User: How can a small helical binder grip a surface that mixes aromatic side chains on strands with greasy and charged groups on loops? The target is a transthyretin-like family protein from Strongyloidea, and the minibinder has 68 residues.

Target sequence: MLFTFVLLIAITSLTVARQQTFTATGTLQCNNKPAAGQTVQLKFTDPLLKGKVDATVKTAADGSFKISGTKRARASQKAYLWIEHNCDAKQRKSCQVMTYIPIPANYDNKVYPAGKQELSKNAYYNSCDDMDQ

Starting binder: QLMSKEELRKEFAKAMTEIYIRNEDKMSESERKEFKRMFKEFRKEIKSGNFSMTSEEFYEFMREFASQ

The two are predicted to dock like this:
Amino acid sequence: MLFTFVLLIAITSLTVARQQTFTATGTLQCNNKPAAGQTVQLKFTDPLLKGKVDATVKTAADGSFKISGTKRARASQKAYLWIEHNCDAKQRKSCQVMTYIPIPANYDNKVYPAGKQELSKNAYYNSCDDMDQ
Amino acid sequence: QLMSKEELRKEFAKAMTEIYIRNEDKMSESERKEFKRMFKEFRKEIKSGNFSMTSEEFYEFMREFASQ
């Protein structure tokens, strides 16, 4: 009886979506200069890889940002910042560099201080190198 | 409608990043290295221009990859 209750509670907890709110602050730089007007997106992972952008902001003149997004999400869905930028890009029009910043799950209803982020050093993917020809 | 080469590159990077984020805390160092190797191989295949697929076909492929 006790094991049955524990199992049922565990199963329902793993599958139940709940309202989660993530807020992050930070400052973006490119080669030690403020990355002003830079778009920052807040996203949650999606099991079908079809997740939407949950919030969007642009950085201020000093490169600072504060972004907040709320989503009805399961515990397995992780929040992160997604930044498409051209810091150290090769001056090609379709060239993009991509940076992500994970937000720890324990920051639900808290402010995550992402700190200073240097975009020239945080690239996850640089399509500039793939676009040469 | 078939995806352009540019769309494939961008959507591939987004999908691979999301798969990595979902799983990074469950991956050993060797699994992370293998993931990076597979990412480079897929990127090489897309760059060669040998892929022809619709958006739905692409995401079905990525979901199958993520299930491993």
């Amino acid at each position: 009886m006790l094991f049955t209750f524990v199992l049922l509670i565990a199963i329902t907890s793993l599958t139940v979506a709940r309202q989660q709110t993530f807020t992050a602050t930070g400052t973006l730089q490119c080669n030690n200069k403020p990355a002003a007007g830079q778009t920052v997106q807040l996203k949650f992972t999606d099991p079908l890889l079809k997740g939407k952008v949950d919030a969007t902001v642009k950085t201020a003149a000093d490169g600072s940002f504060k972004i907040s997004g709320t989503k009805r999400a399961r515990a397995s869905q992780k929040a992160y910042l997604w930044i498409e930028h051209n810091c150290d890009a090769k001056q090609r029009k379709s060239c993009q560099v991509m940076t992500y910043i994970p937000i720890p799950a324990n920051y639900d209803n808290k402010v995550y201080p992402a700190g200073k982020q240097e975009l020239s050093k945080n690239a996850y993917y640089n399509s500039c190198d793939d676009m040469d020809q | 409608q078939l995806m352009s080469k540019e769309e494939l590159r961008k959507e591939f990077a987004k999908a691979m990043t999301e798969i990595y984020i979902r799983n990074e805390d469950k991956m050993s160092e060797s699994e992370r290295k293998e993931f990076k190797r597979m990412f480079k191989e897929f990127r090489k295949e897309i760059k060669s221009g040998n892929f022809s697929m619709t958006s739905e076909e692409f995401y079905e492929f990525m979901r199958e990859f993520a299930s491993q």

Expert: It has to cover nonpolar surface while finding partners for any polar groups it buries. At the start, helix 1 lies across target Tyr80, Trp82 and Tyr100, helix 2 meets target Tyr124 and Tyr125, and helix 3 reaches the loop around target Leu49. Residues I don't assign to the target are the binder's. Every structure and binding outcome here is a computed prediction, not a measurement.

User: Is E6T with E18Y an upgrade over the starting design?

Expert: No, it's a large predicted downgrade. In helix 1, Glu18 rests against target Thr45 and Leu49 and hydrogen-bonds to the backbone of target Asp46, while Glu6 only grazes target Ser94. The mutant can't be placed reliably, so blaming the loss of Glu18 is an inference. The start remains the working design.

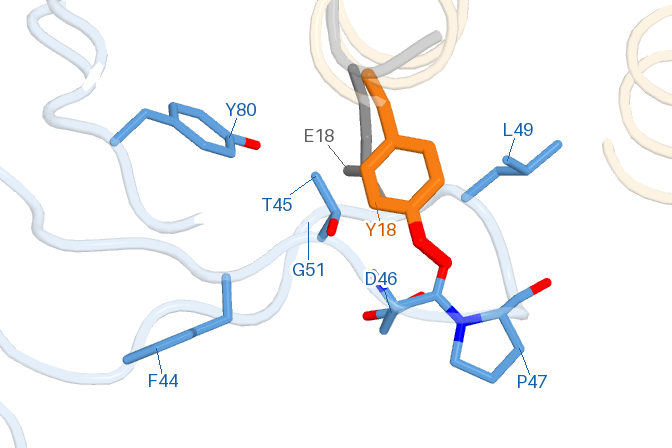
E18Y near target Thr45, Asp46 and Leu49, with the old side chain gray, the new one orange and the target blue. Dashes in these pictures mark polar contacts in a single prediction; only those that persist from model to model count as bonds in the text.

User: Predict the consequence of A66K for target engagement.

Expert: Probably much weaker engagement. Ala66, in helix 3, has no lasting contact with the target, and the mutant settles into no trustworthy arrangement, so the contacts don't explain this.

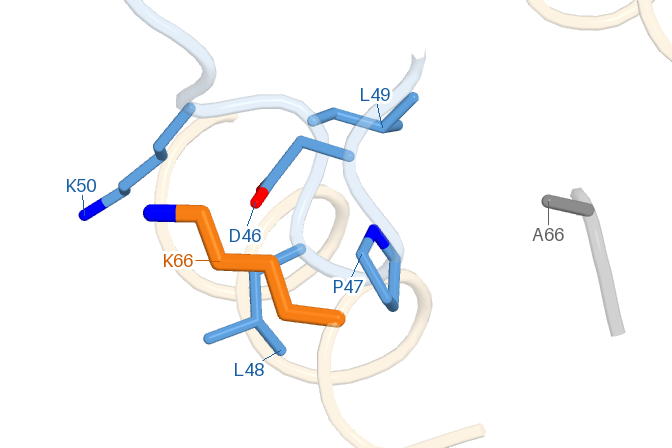
A66K, laid onto the earlier design's pose, near target Leu48 and Leu49.

User: In your opinion, do Y20K and R22M push affinity up or down?

Expert: Up, by prediction, and this mutant becomes the working design. Both sit in helix 1. Lys20 lies against target Tyr100 as the tyrosine does, and adds a hydrogen bond to it. Met22 retains arginine's contact with target Thr45, though this model lacks the backbone hydrogen bond to target Lys78. Lysine may suit a tyrosine partner by offering both a carbon chain and a polar tip, but neither replacement is tested alone.

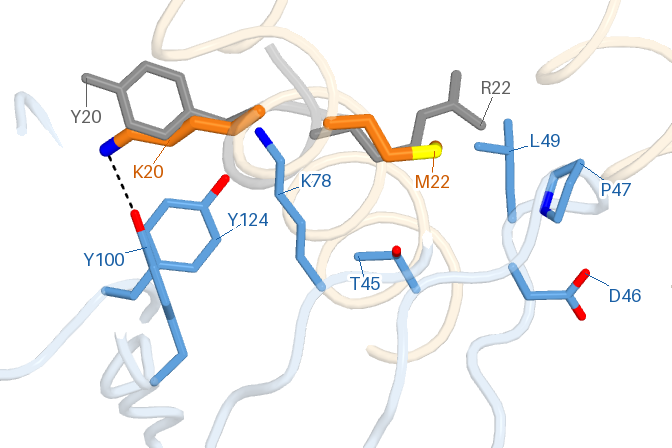
Y20K and R22M with target Thr45, Lys78 and Tyr100.

User: Is E18H with Y59V an upgrade?

Expert: No, a predicted downgrade. His18 keeps the bond to the backbone of target Asp46 but loses glutamate's hydrogen bond to target Tyr80. In helix 3, Tyr59 covers target Leu49 and Lys50, which the shorter valine no longer holds. Either loss could matter.

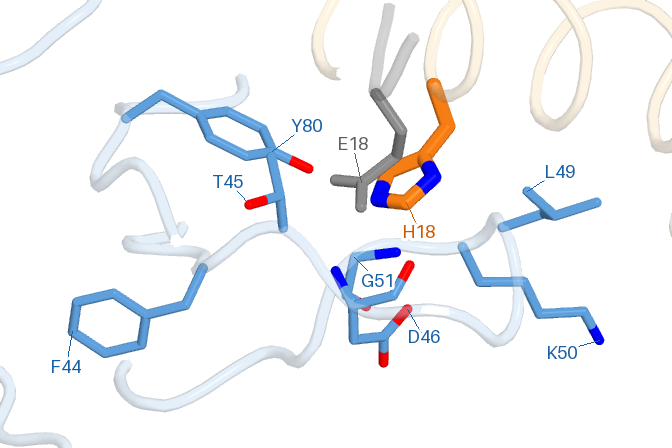
E18H among target Asp46, Leu49 and Tyr80.

User: For the Y59F and A66E mutant, which way does binding move?

Expert: Sharply downward, in the prediction. Phe59 still covers target Leu49 and Lys50, and Glu66, like alanine, only brushes target Leu49. Elsewhere, Thr17 and Glu18 lose packing against target Tyr80. The missing hydroxyl or added charge may be costly, but the local contacts don't show why.

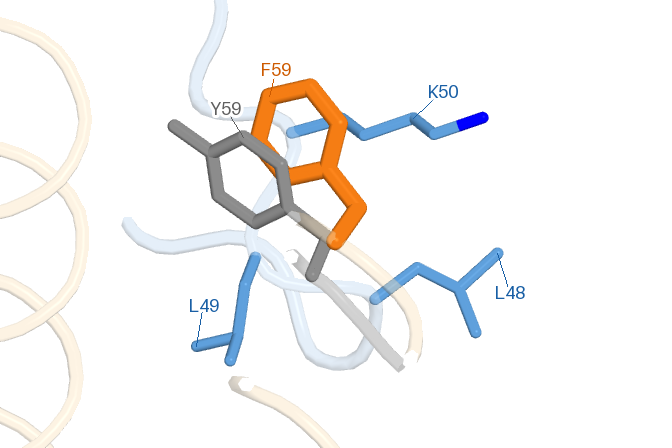
Y59F beside target Leu49 and Lys50.

User: Is A13P an upgrade over the working design?

Expert: No, it's predicted to be a sideways move, so alanine stays. Pro13 adds target Met98 to alanine's contact with target Tyr125, but Lys10 loses target Met98 and its salt bridge to target Glu84. These may cancel, and proline also tends to strain a helix.

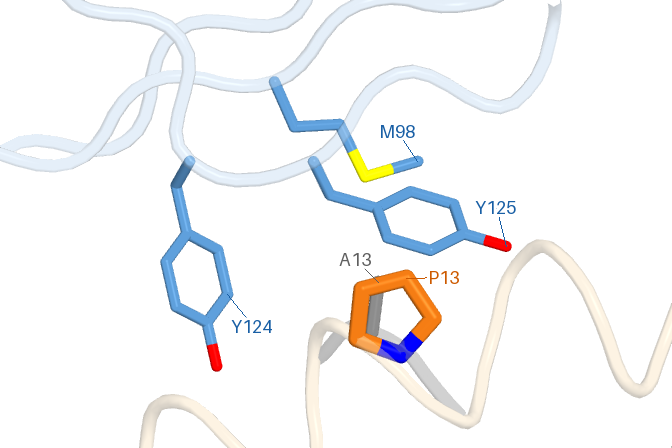
A13P beside target Met98 and Tyr125.

User: What do A15D and K40R do to engagement?

Expert: They probably weaken it greatly. Position 15 in helix 1 skims target Leu49 either way, while Arg40 in helix 2 reaches target Asp130, which lysine doesn't. Thr17 and Glu18 lose packing against target Tyr80, and Tyr59 leaves target Leu49. A carboxylate near that leucine may be unwelcome, though the pair can't be separated.

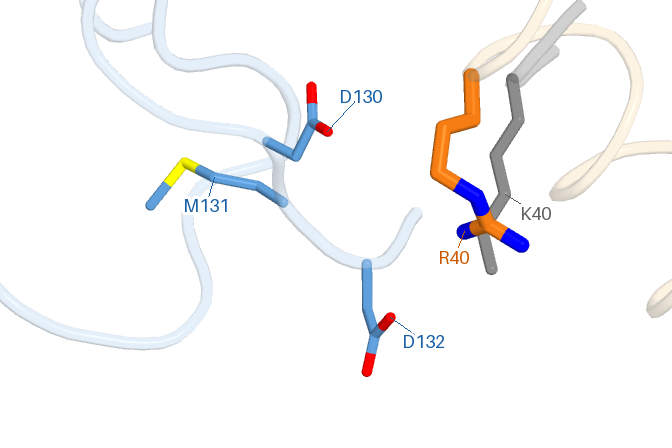
K40R near target Asp130.

User: Does T17A push affinity up or down?

Expert: Up, as modelled, and it joins the working design. Thr17, in helix 1, touches target Tyr80, Trp82 and Tyr100. Ala17 keeps the tryptophan and meets target Tyr124, to which the backbones of both Ala17 and Ala13 now hydrogen-bond. Removing a beta-branched side chain plausibly steadies the helix and lets it seat better.

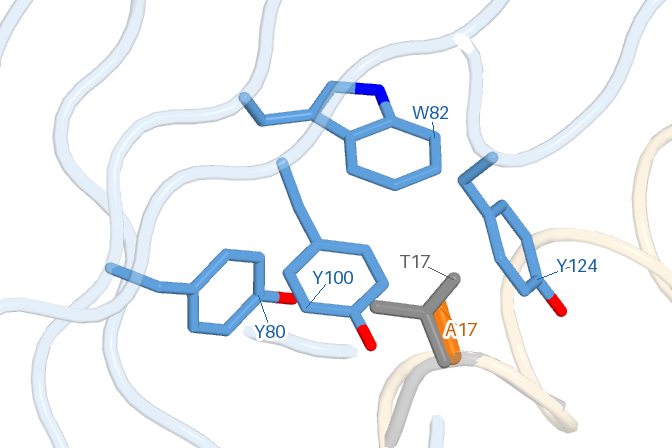
T17A among target Trp82, Tyr100 and Tyr124.

User: Is R9V with R43K an upgrade?

Expert: No, a computed downgrade. In helix 1, Val9 trades arginine's hydrogen bonds to target Gln96 and Tyr125 for simple packing against that tyrosine. In helix 2, Lys43 preserves the contact with target Tyr125 and the salt bridge to target Asp130. That casts suspicion on position 9, although the binder also shifts on the target.

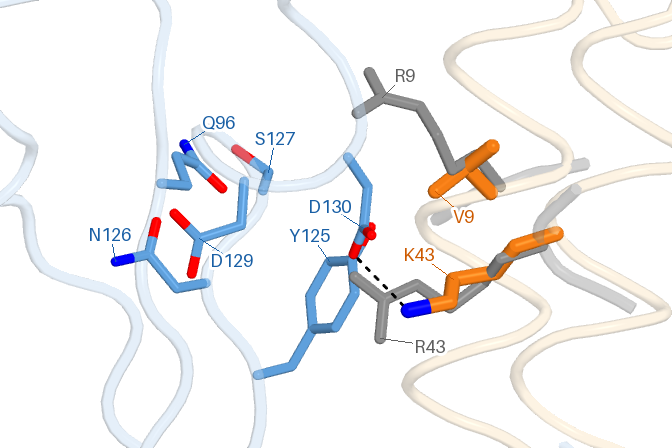
R9V and R43K with target Gln96, Tyr125 and Asp130.

User: For E18H with M22Y, give the direction of any change in binding.

Expert: Downward: predicted binding deteriorates badly. His18 hydrogen-bonds to target Lys43, Tyr80 and the Lys50 backbone, but gives up glutamate's bond to target Asp46. Tyr22 lies on target Asp46 and Pro47 instead of Thr45. The binder moves, and both backbone bonds to target Tyr124 vanish, so the new contacts seem a poor exchange.

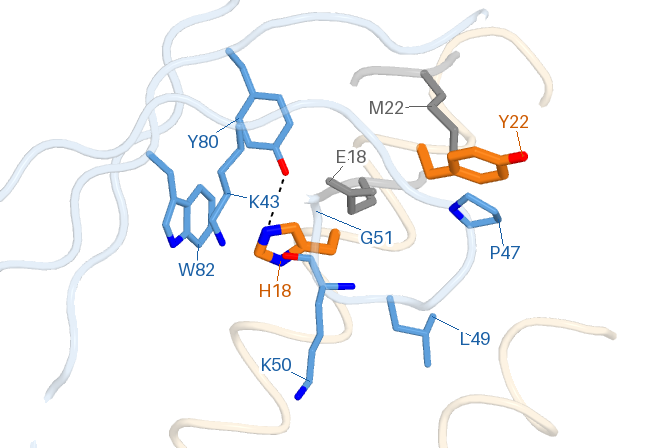
E18H and M22Y with target Lys43, Pro47, Lys50 and Tyr80.

User: Is E18W with D25E an upgrade over the working design?

Expert: No, it's a severe predicted downgrade, with no dependable bound structure. In the working design, Glu18 bonds to target Asp46 and Tyr80, and loop residue Asp25 pairs with target Lys78. Glu25 keeps that charge, whereas tryptophan can't accept hydrogen bonds like a carboxylate, making it the likelier culprit.

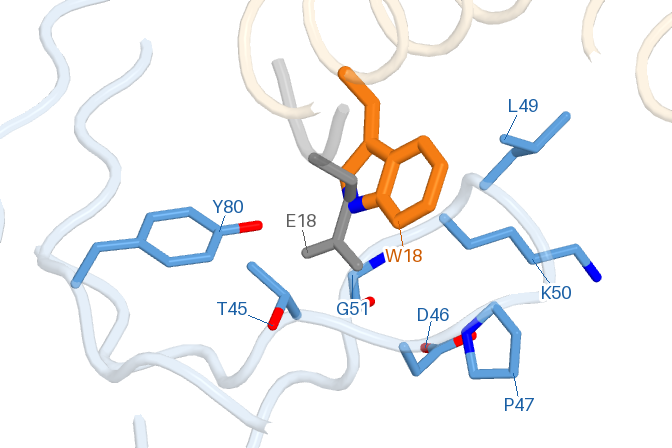
E18W near target Asp46, Leu49 and Tyr80.

User: Predict how F39R and M62N affect engagement.

Expert: Probably no change, so neither is kept. In helix 2, Arg39 exchanges phenylalanine's packing against target Tyr124 for a salt bridge to target Asp132 and a bond to the backbone of target Gln133. Position 62 only grazes target Leu49 either way. Lys20 loses its bond to target Tyr100, and gains and losses appear to balance.

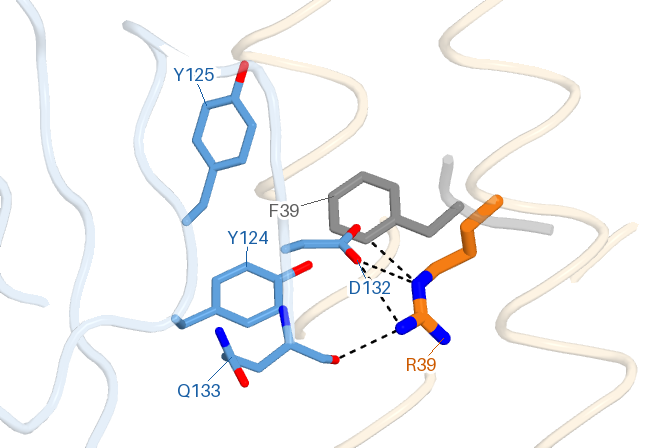
F39R with target Tyr124, Asp132 and Gln133.

User: Would you say K10R and E24S move affinity up or down?

Expert: Neither direction, the prediction suggests. Arg10 leans on target Met98 just as lysine does, and loop position 24 stays marginal, brushing target Lys78 instead of Tyr100. Lys20's bond to target Tyr100 and Arg43's salt bridge to target Asp130 drop out at no evident cost. The working design stands.

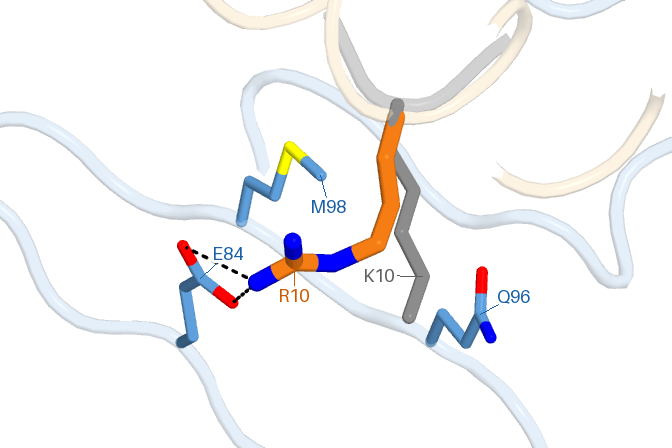
K10R near target Glu84, Gln96 and Met98.

User: Is E18K an upgrade?

Expert: No, a major predicted downgrade, and here position 18 changes alone. No convincing complex emerges. Glutamate can accept hydrogen bonds from the target's Asp46 backbone and Tyr80, whereas lysine's positive tip only donates them, which probably leaves this site unsatisfied.

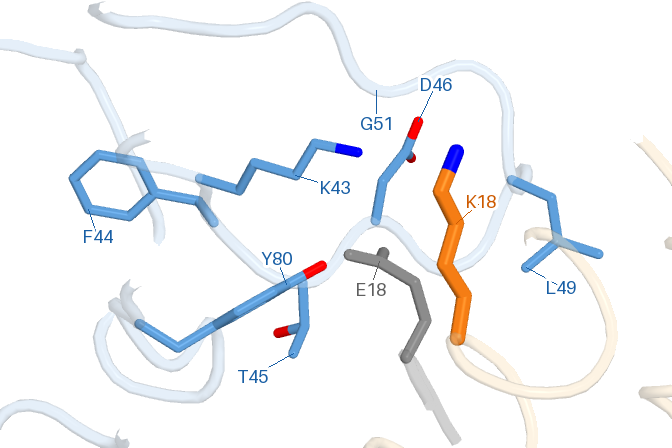
E18K near target Lys43, Asp46 and Tyr80.

User: For the A17L mutant, which way does binding go?

Expert: No directional change is expected, so Ala17 stays. Leucine keeps the contacts with target Trp82 and Tyr124, including the backbone bond, and adds target Tyr80 and Tyr100. There is evidently room, so alanine's advantage over threonine may reflect backbone seating more than small size.

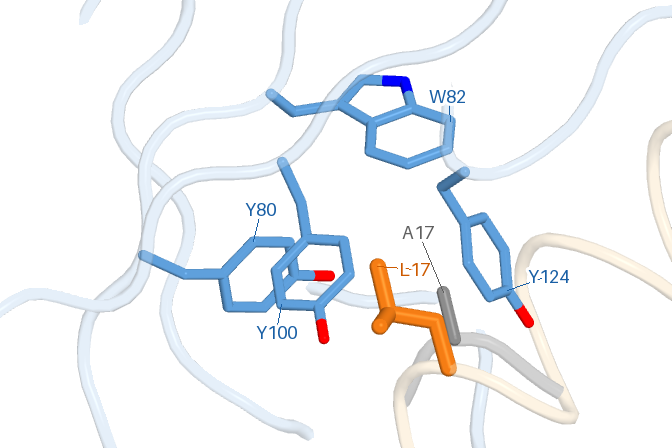
A17L among target Tyr80, Trp82, Tyr100 and Tyr124.

User: Is R9E with K14R an upgrade over the working design?

Expert: Yes, it's a predicted upgrade, and both replacements carry forward. Glu9 keeps a hydrogen bond to target Tyr125 but not to Gln96. Arg14 retains lysine's contact with target Trp82 and salt bridge to target Glu84, and also reaches target Met98. Its flat, charged head may suit this aromatic and acidic patch, though the credit belongs to the pair.

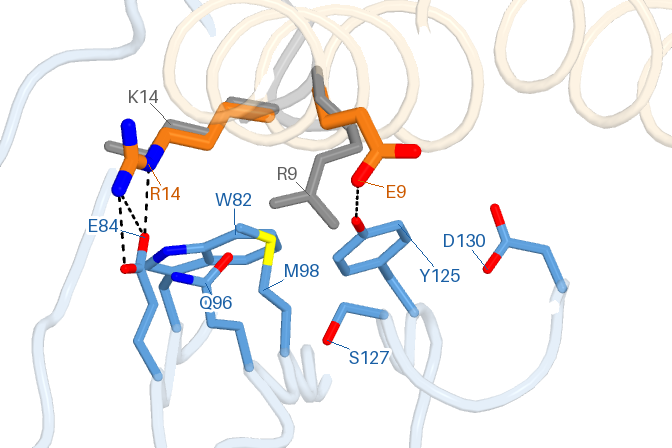
R9E and K14R with target Trp82, Glu84, Met98 and Tyr125.

User: What consequence do E18A and F39A have for engagement?

Expert: Probably far weaker engagement. Ala18 touches only target Leu49, forfeiting glutamate's hydrogen bonds and its packing against target Thr45, Gly51 and Tyr80. Ala39 loses target Tyr124. Since an earlier mutant tolerates losing Phe39, position 18 is the stronger suspect.

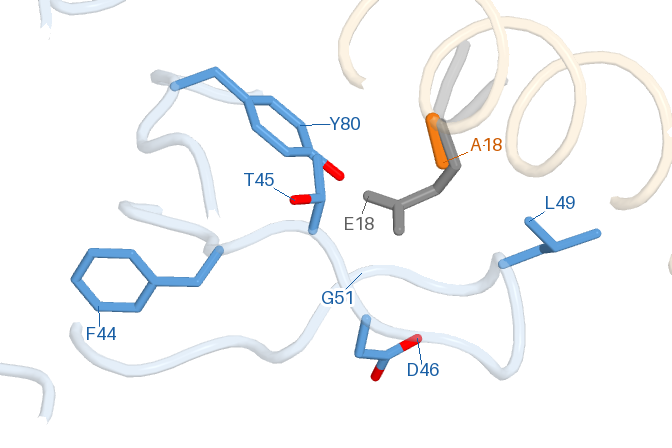
E18A near target Thr45, Leu49 and Tyr80.

User: Do K20I and M62I send affinity up or down?

Expert: Down, by prediction. Ile20 meets target Tyr124 in place of lysine's hydrogen bond to target Tyr100, and Ile62 in helix 3 presses on target Leu49, which methionine only skims. Lys47 also loses its salt bridge to target Asp130. The extra nonpolar contact apparently doesn't compensate, but other mutants shed the Lys20 bond harmlessly, so the cause is uncertain.

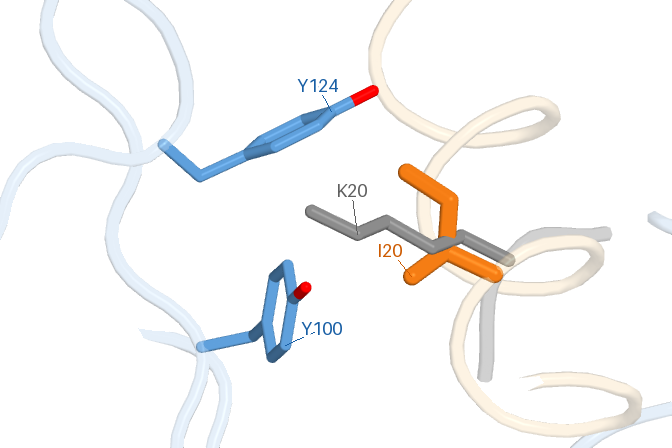
K20I with target Tyr100 and Tyr124.

User: Is R14F an upgrade?

Expert: No, a modelled downgrade. Phe14 still touches target Trp82 and gains target Lys43 and Lys50, but loses target Met98 and the salt bridge to target Glu84. Lys10 takes over that bridge, seemingly without making up the difference.

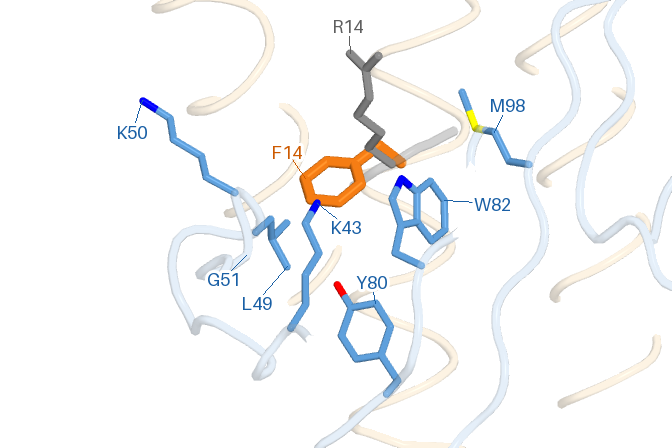
R14F among target Lys43, Lys50, Trp82 and Met98.

User: Which design comes out best, and what does this target want?

Expert: The best carries R9E, K14R, T17A, Y20K and R22M. It is predicted to bind far better than the start, with a confidently modelled interface.

Final binder: QLMSKEELEKEFARAMAEIKIMNEDKMSESERKEFKRMFKEFRKEIKSGNFSMTSEEFYEFMREFASQ

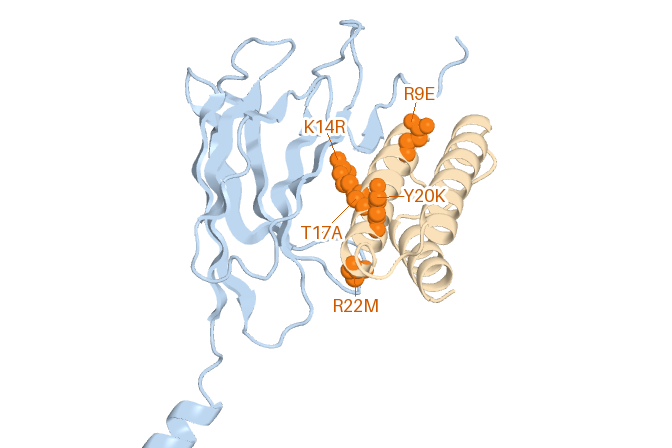
The final complex, with the target pale blue, the binder pale orange and the side chains that differ from the start as orange spheres.

The predictions favor an interface carried by helix 1. The clearest preference is glutamate at 18, bonded to the target's Asp46 backbone and Tyr80: every mutant replacing it fares worse. They also favor a positive side chain at 14 for target Trp82 and Glu84, and alanine or leucine at 17, with its backbone bonded to target Tyr124. Paired replacements more tentatively support hydrogen-bonding side chains at 9 and 20, for target Tyr125 and Tyr100, and methionine at 22 against target Thr45.

Around that core, the best model has Ile21 on target Tyr80 and Tyr100, Ile19 and Tyr59 on target Leu49, and Asp25 and Lys47 paired with target Lys78 and Asp130 respectively. The predictions argue against lysine at 66 and, less certainly, against acids at 15 or 66 and replacing Tyr59. They also discourage trading polar partners for greasy contact, since touching more of this target doesn't by itself improve predicted binding.